Mutating an antibody Fv against an OST-HTH/LOTUS domain-containing protein from Dysgonomonas

Target sequence (residues written without a prefix): MGSGDTHETILQKESHIFDEAFDFFEKECVTFSELGFVLKKIYPQYKPRRYGCKTLGAIYEKLDKYEIIQPEKKGASYFVRKK

Starting Fv (heavy chain H: and light chain L:, each numbered sequentially): VH: DVQLQESGPSLVKPSQTLSLTCSVTGDSIKKNSWSWIRKFPGNRLEYMGYVFHKGLTDYNPSLKSRISITRDTSKNQYYLDLNSVTTEDTATYYCANFDLDYWGQGTLVTVSA VL: DIVLTQSPATLSVTPGNSVSLSCRASQSIWPNLHWYQQKSHESPRLLIKYASDLASGIPSRFRGRGRGTRFRLSINSVETEDFGMYFCQQSEDAPFTFGGGTKLEIK

Backbone model:
Amino acid sequence: MGSGDTHETILQKESHIFDEAFDFFEKECVTFSELGFVLKKIYPQYKPRRYGCKTLGAIYEKLDKYEIIQPEKKGASYFVRKK
Amino acid sequence: DVQLQESGPSLVKPSQTLSLTCSVTGDSIKKNSWSWIRKFPGNRLEYMGYVFHKGLTDYNPSLKSRISITRDTSKNQYYLDLNSVTTEDTATYYCANFDLDYWGQGTLVTVSA
Amino acid sequence: DIVLTQSPATLSVTPGNSVSLSCRASQSIWPNLHWYQQKSHESPRLLIKYASDLASGIPSRFRGRGRGTRFRLSINSVETEDFGMYFCQQSEDAPFTFGGGTKLEIK
């Protein structure tokens, strides 16, 4: 029973898993595919819906310490970096 | 701009090891994760595996006992070794980044006696 | 492994007409479905990332849509440069897998 929990409170309580996934790579810019891969290894039951999100990107957009960058040069993959 | 270029033999005999090099220019391979993909005659694409930051790897289970992907960050290169090849390993081999946003030109490797 | 089934295997079209290509996944994978074009003797080229996001430099006549297990790539007003192979690819779960392809050819 998730009485009293909202998607935002669940995300705040569990935000450390997204930090762990990002920090695994030890680099400034990490793509959503890279993040998704590590998240599934450390938390196999992870689902964006738990946080009211359709995508992993929407989750990182809700975490104030991260920003989403669409590369200007080449490649279509978006990446996440810390502000 | 990031560019990838495969190199290695175009002909390998059965039971030998197929060894390919991917040379990356325009960025350091330390910052990204890198893949090998192959395309068989008949247009079937197979993702072979990848090497992550720090040299961690993950391989297609169908190849797990035969495949090794390694890197040399000082040369900005990563490598494919596929052991014990058969004629069924004849394919065009591509290197690419993990997300498959950009690919090398591909190199045809024929396995024939 | 997640199986991607593309249909039709071959699609013949007169330039100027529009087409829609199908990719079906053996399990829910949205949005982790991507589309590639490959012409003869060339490397695959990314067209659509994450089901619907147009890749840099790709003409707006290409459009992706889909949810869950069912995805489509549409090409409005096909041009002669569009003929070739089209593959879908999933990045939901390892090993990443590709569809069998749809050949787009001139009618």

All structures and binding effects here are computed predictions, not experimental measurements.

1. What happens with asparagine in place of H:Asp99 and phenylalanine in place of L:Tyr50? The pair ranks far lower than the starting Fv, which remains the working design. H:Asp99, in CDR-H3, hydrogen-bonds to Thr31 and Ser33, while L:Tyr50 only grazes Phe32. The variant cannot be placed reliably on the target, and neither mutation can be blamed alone.

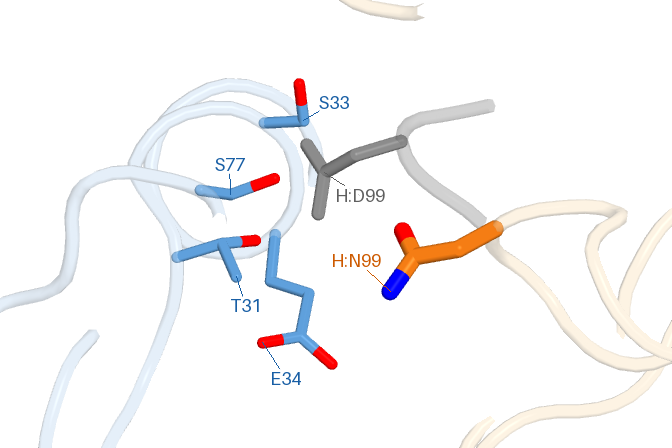
Asparagine in place of H:Asp99 near Thr31, Ser33, Glu34 and Ser77, with the old side chain gray, the new one orange and target residues blue. Only one of the repeated predictions is pictured each time, with dashes for its possible hydrogen bonds; the description keeps to bonds found in a majority of the models.

2. How does histidine in place of H:Tyr50 fare alongside glutamate in place of H:Asp99? The prediction is about level, so the working design stays. Histidine keeps the contact with Phe37. Glutamate hydrogen-bonds to Thr31 but lacks the aspartate's bond to Ser33. Elsewhere, L:Tyr50 gains a bond to Ser33 and H:Asp101 loses its bond to Ser77, so gains and losses may cancel.

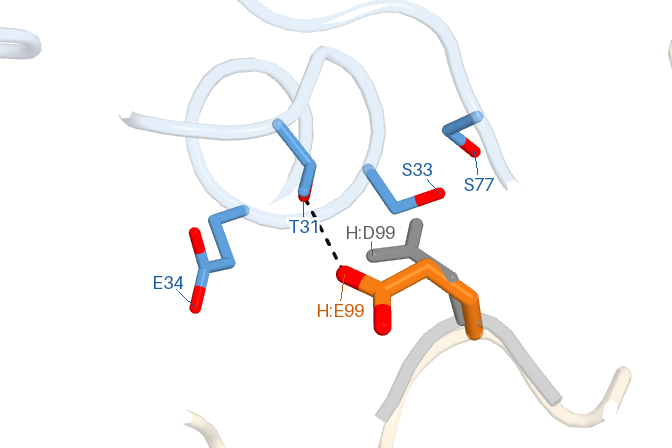
Glutamate in place of H:Asp99, with Thr31, Ser33, Glu34 and Ser77.

3. What does tyrosine in place of H:Phe52 do? The predicted effect is strongly negative. The original CDR-H2 ring rests against Phe37, whereas the variant has no dependable pose. Only a hydroxyl is added, which suggests that this hydrophobic spot has little room for it or no partner to bond with it.

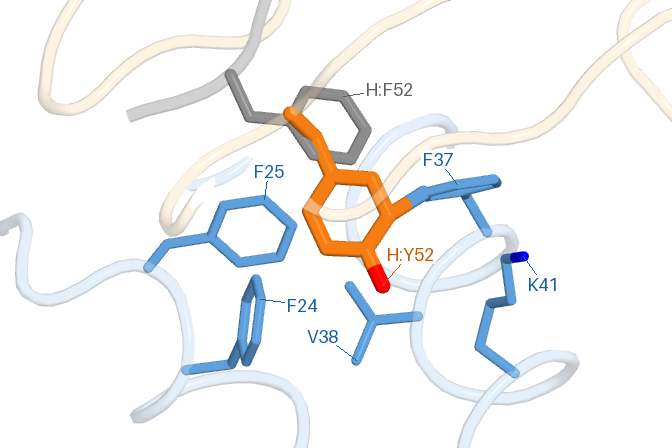
Tyrosine in place of H:Phe52, with Phe24, Phe25, Phe37, Val38 and Lys41.

4. What about glycine in place of H:Ser33 and glutamate in place of H:Tyr50? They come out far behind in the prediction. Glycine lacks the hydroxyl that bonds to Glu34, and glutamate puts a charge where a ring meets Phe37. Either could be costly, but the new pose is too uncertain to interpret.

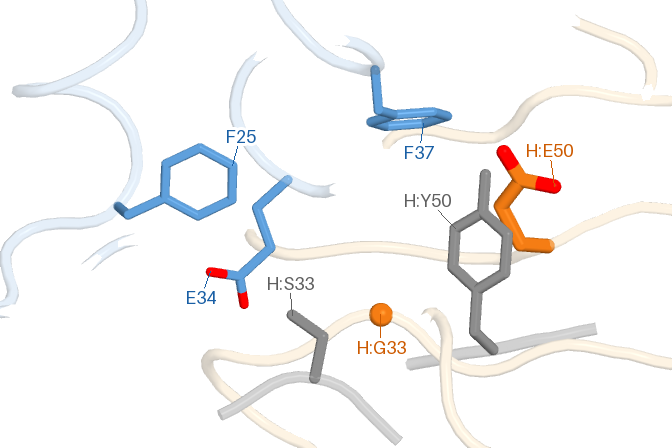
Glycine in place of H:Ser33 and glutamate in place of H:Tyr50, with Phe25, Glu34 and Phe37.

5. How does the design respond to arginine in place of H:Phe52 and phenylalanine in place of H:His53? It ranks much lower, with no trustworthy placement. Arginine brings charge to the Phe37 contact, and phenylalanine's side chain cannot reproduce histidine's hydrogen bond to the Phe25 backbone. Both are plausible causes.

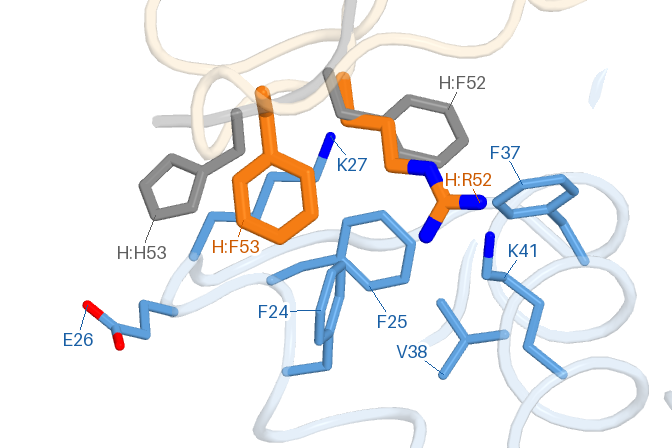
Arginine in place of H:Phe52 and phenylalanine in place of H:His53, overlaid on the earlier pose near Phe24, Phe25 and Phe37.

6. What follows from arginine in place of H:Asp99? The predicted effect is negative and large, and the binding geometry is unresolved. The aspartate lies near the like-charged Glu34, so reversing its charge might seem helpful. Its hydrogen bonds to Thr31 and Ser33 probably matter more, or arginine may be too bulky.

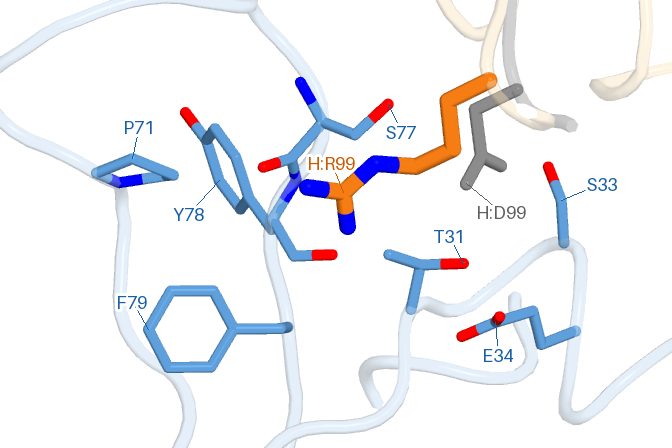
Arginine in place of H:Asp99, overlaid on the earlier pose near Thr31, Ser33, Glu34 and Ser77.

7. Where does isoleucine in place of L:Ser91 rank? It ranks lower, leaving the starting Fv as the working design. This CDR-L3 serine only brushes Ser33. A branched hydrophobic side chain might crowd the site, but without a reliable pose the contacts cannot settle the cause.

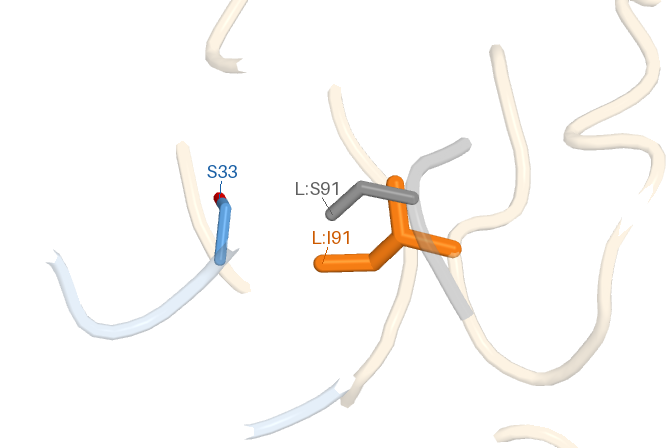
Isoleucine in place of L:Ser91, beside Ser33.

8. What is the effect of asparagine in place of L:Asp53? It comes out ahead in the prediction and enters the working design. The CDR-L2 aspartate scarcely reaches Tyr78, whereas asparagine lies against it and forms a hydrogen bond. A neutral amide, able to donate as well as accept, seems to suit this surface better than a carboxylate.

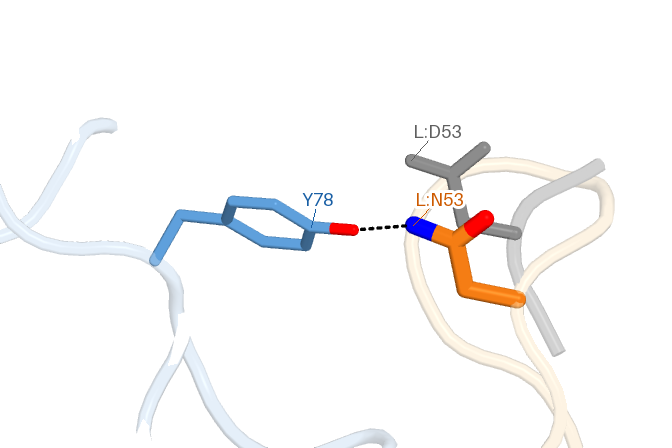
Asparagine in place of L:Asp53, beside Tyr78.

9. How do tyrosine in place of H:His53 and glutamine in place of L:Asn32 fare? The predicted effect is positive, and both are carried forward. Tyrosine preserves the bond to the Phe25 backbone. The longer glutamine reaches Phe32 and bonds to the Ser33 backbone, where asparagine had no lasting contact. The pose also shifts: H:Lys54 bonds to the Phe24 backbone and the H:Thr57 backbone to Lys41, while H:Ser33 loses its bond to Glu34 and H:Asp99 lets go of Thr31. The credit belongs to the pair.

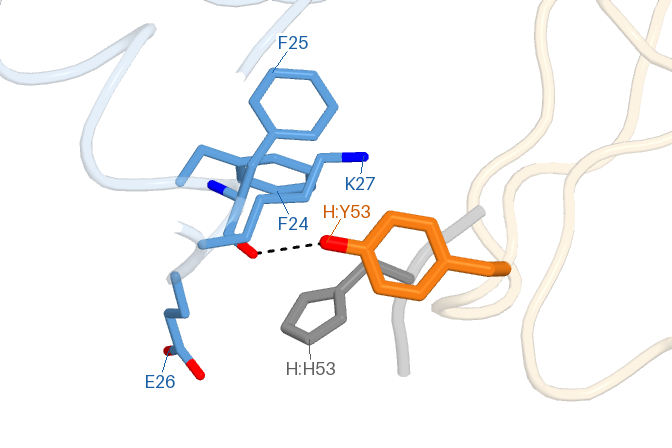
Tyrosine in place of H:His53, with Phe24, Phe25, Glu26 and Lys27.

10. What comes of leucine in place of L:Glu92 and histidine in place of L:Phe96? The variant ranks far lower and cannot be positioned with confidence. In the working design, L:Glu92 touches Thr55 and hydrogen-bonds to the Leu56 backbone, a bond leucine's side chain cannot make. L:Phe96 only skims Ser33, though its replacement may also contribute.

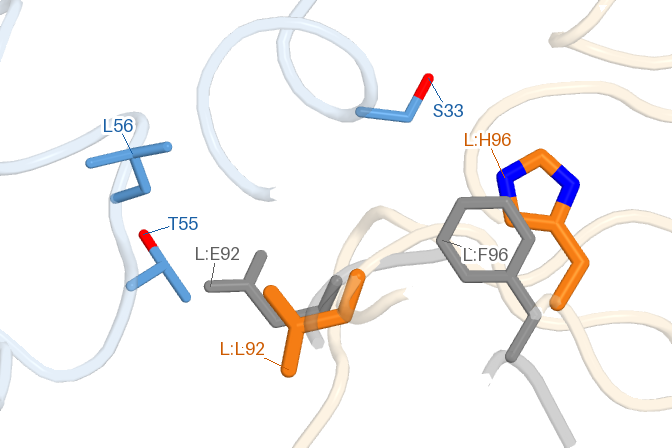
Leucine in place of L:Glu92 and histidine in place of L:Phe96, with Ser33, Thr55 and Leu56.

11. What does leucine in place of L:Ala94 bring? It comes out well behind in the prediction, by a large margin. Alanine hardly meets Lys40, and leucine reaches Phe37, but L:Pro31 loses Phe32 and L:Lys49 loses a hydrogen bond to Ser77. The added bulk may win a local contact by unsettling the light chain elsewhere.

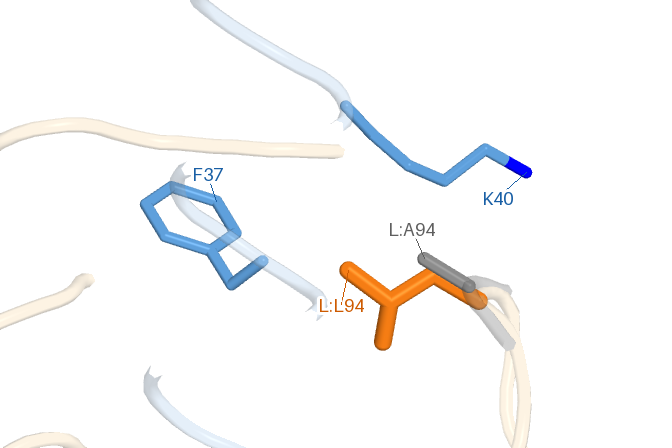
Leucine in place of L:Ala94, with Phe37 and Lys40.

12. What if isoleucine stands in place of both H:Phe52 and L:Ser28? The predicted effect is strongly negative. H:Phe52 now spans Phe24, Phe25 and Phe37, of which isoleucine retains only Phe37. The light-chain mutation gives up contact with Lys54, and L:Pro31 parts from Phe32 and Tyr78. Hydrogen bonds regained to Lys27, Thr31 and Glu34 apparently do not compensate.

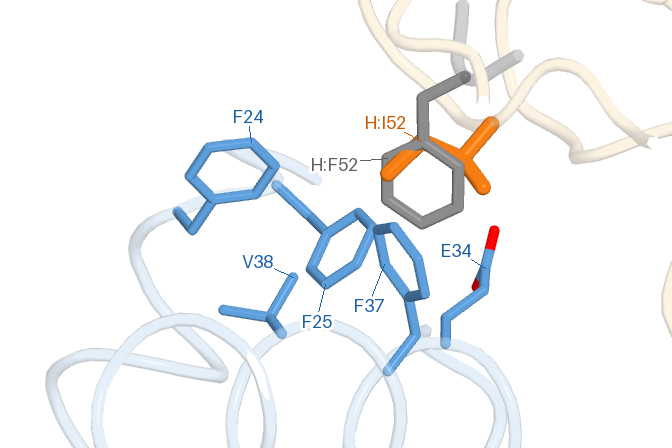
Isoleucine in place of H:Phe52, with Phe24, Phe25, Glu34, Phe37 and Val38.

13. How about valine in place of L:Ile29 with phenylalanine in place of L:Tyr50? This ranks much lower, and its pose is uncertain. L:Ile29 has only marginal contact with Thr55, while L:Tyr50 leans on Ser77 and Tyr78. Round 1 removes the same hydroxyl, hinting that it matters, but neither round isolates it.

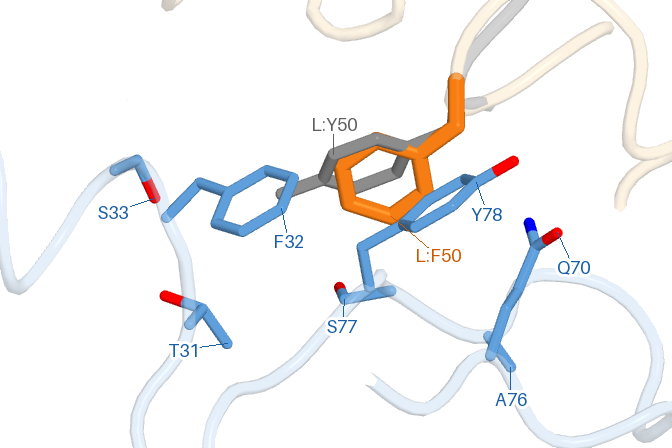
Phenylalanine in place of L:Tyr50, overlaid on the earlier pose near Phe32, Ser33, Ser77 and Tyr78.

14. What results from isoleucine in place of H:Thr57 and glutamate in place of H:Asp99? The pair ranks higher and joins the working design. H:Ile57 keeps the backbone bond to Lys41. The aspartate by now only grazes Ser33 and Ser77, and the longer glutamate restores hydrogen bonds to Thr31 and Ser33 despite nearby Glu34. Its reach may suit the shifted pose, although the partner mutation also differs from the level result of round 2.

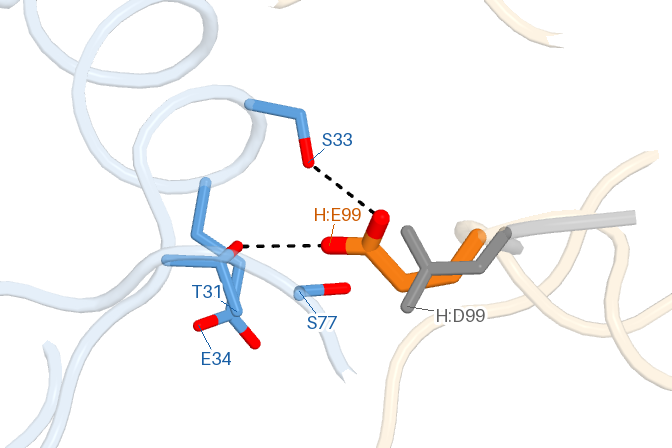
Glutamate in place of H:Asp99, near Thr31, Ser33, Glu34 and Ser77.

15. Where do histidine in place of H:Phe98 and threonine in place of H:Glu99 leave the design? It comes out far behind in the prediction. Histidine trades the phenyl ring's contacts with Ser33, Glu34 and Phe37 for a hydrogen bond to Ser33. The short threonine keeps no stable hold on the target. Either loss may outweigh a new bond from L:Lys49 to the Gly75 backbone.

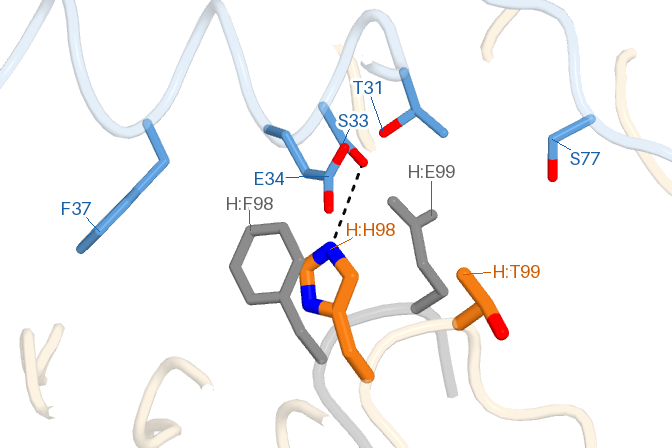
Histidine in place of H:Phe98 and threonine in place of H:Glu99, with Thr31, Ser33, Glu34 and Phe37.

16. What happens with glutamate in place of H:Tyr53 and valine in place of L:Ala55? The predicted effect is negative. Tyrosine sits against Phe24 and Phe25 and bonds to the Phe25 backbone, while glutamate hardly engages either. Valine, like alanine, only brushes Lys74 and Gly75, so the heavy-chain mutation is the likelier cause.

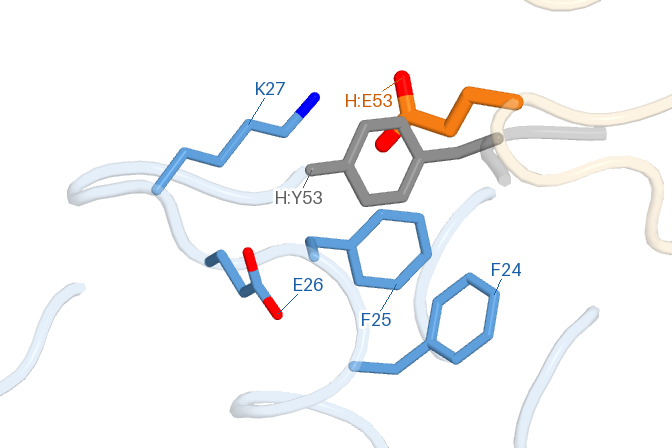
Glutamate in place of H:Tyr53, with Phe24, Phe25, Glu26 and Lys27.

17. How do glutamate in place of L:Ala55 and aspartate in place of L:Ala94 compare with the working design? They come out ahead in the prediction, and both are kept. L:Glu55 only skims Lys74 and Gly75, and L:Asp94 lacks alanine's backbone bond to Lys40, so their own contacts do not explain the gain. L:Lys49 newly meets Ala76 and bonds to the Gly75 backbone, which may help, as may longer-range attraction to the target's lysines.

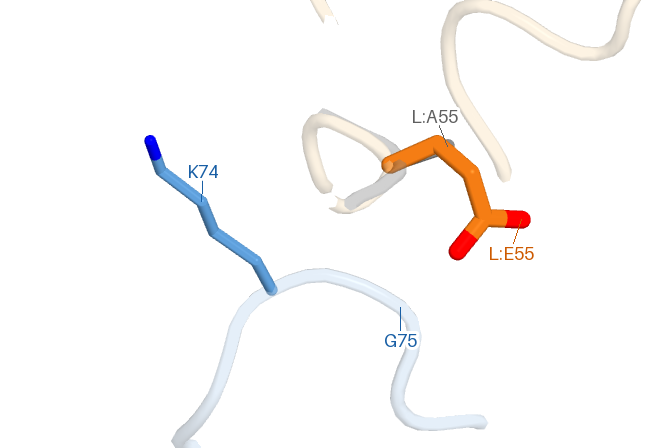
Glutamate in place of L:Ala55, with Lys74 and Gly75.

18. What do valine in place of H:Tyr53 and arginine in place of L:Pro31 do? The variant ranks far lower and is set aside. Valine touches Phe24 and Phe25 but loses the backbone hydrogen bond, and arginine abandons proline's contacts with Phe32 and Tyr78. H:Glu99 and L:Gln32 also lose their bonds to Ser33, suggesting a wider disturbance.

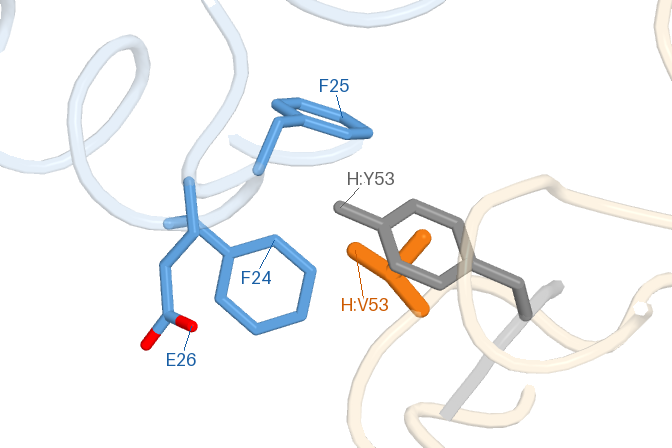
Valine in place of H:Tyr53, with Phe24, Phe25 and Glu26.

The best design is that of round 17, which ranks far higher than the start in the prediction. It carries H:Tyr53, H:Ile57, H:Glu99, L:Gln32, L:Asn53, L:Glu55 and L:Asp94, and its interface is modelled with confidence.

Final sequence: VH: DVQLQESGPSLVKPSQTLSLTCSVTGDSIKKNSWSWIRKFPGNRLEYMGYVFYKGLIDYNPSLKSRISITRDTSKNQYYLDLNSVTTEDTATYYCANFELDYWGQGTLVTVSA VL: DIVLTQSPATLSVTPGNSVSLSCRASQSIWPQLHWYQQKSHESPRLLIKYASNLESGIPSRFRGRGRGTRFRLSINSVETEDFGMYFCQQSEDDPFTFGGGTKLEIK

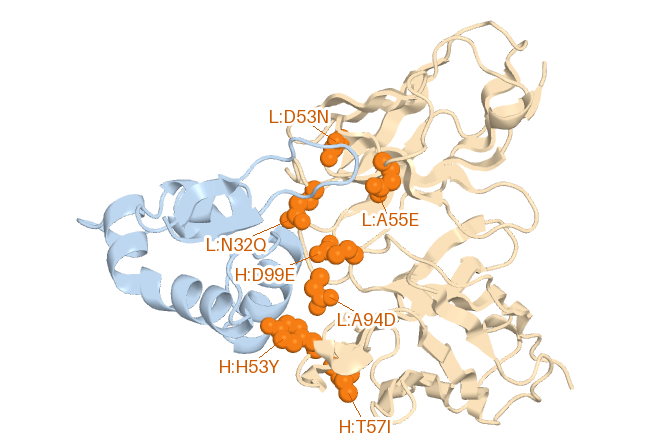
The whole final complex, with the target pale blue, the binder pale orange and side chains that differ from the start as orange spheres.

The predictions favor a heavy chain that covers the target's Phe24, Phe25 and Phe37 with aromatic and hydrophobic side chains: H:Tyr50, H:Leu56 and especially H:Phe52. Beside them, H:Tyr53 supplies a ring that can also bond to the Phe25 backbone, while H:Lys54 and H:Asp58 form salt bridges with Glu26 and Lys41. In CDR-H3, they favor H:Phe98 next to an acid long enough to reach Thr31 and Ser33, as H:Glu99 does.

On the light chain, they favor the rings of L:Pro31 and L:Tyr50 around Tyr78, and polar side chains that bond to the target's backbone: L:Gln32 at Ser33, L:Lys49 at Gly75, L:Glu92 at Leu56 and, in the final model, L:Asn53 at Lys73 and Ala76. Acids appear welcome near Lys40, which forms a salt bridge with L:Asp93.

Single mutations argue against a hydroxyl on H:Phe52, arginine at H:99, and bulky hydrophobic residues at L:91 or L:94. Paired mutations suggest, less firmly, avoiding charge against the phenylalanine patch, a smaller side chain at H:52 or H:53, and removal of the L:Tyr50 hydroxyl.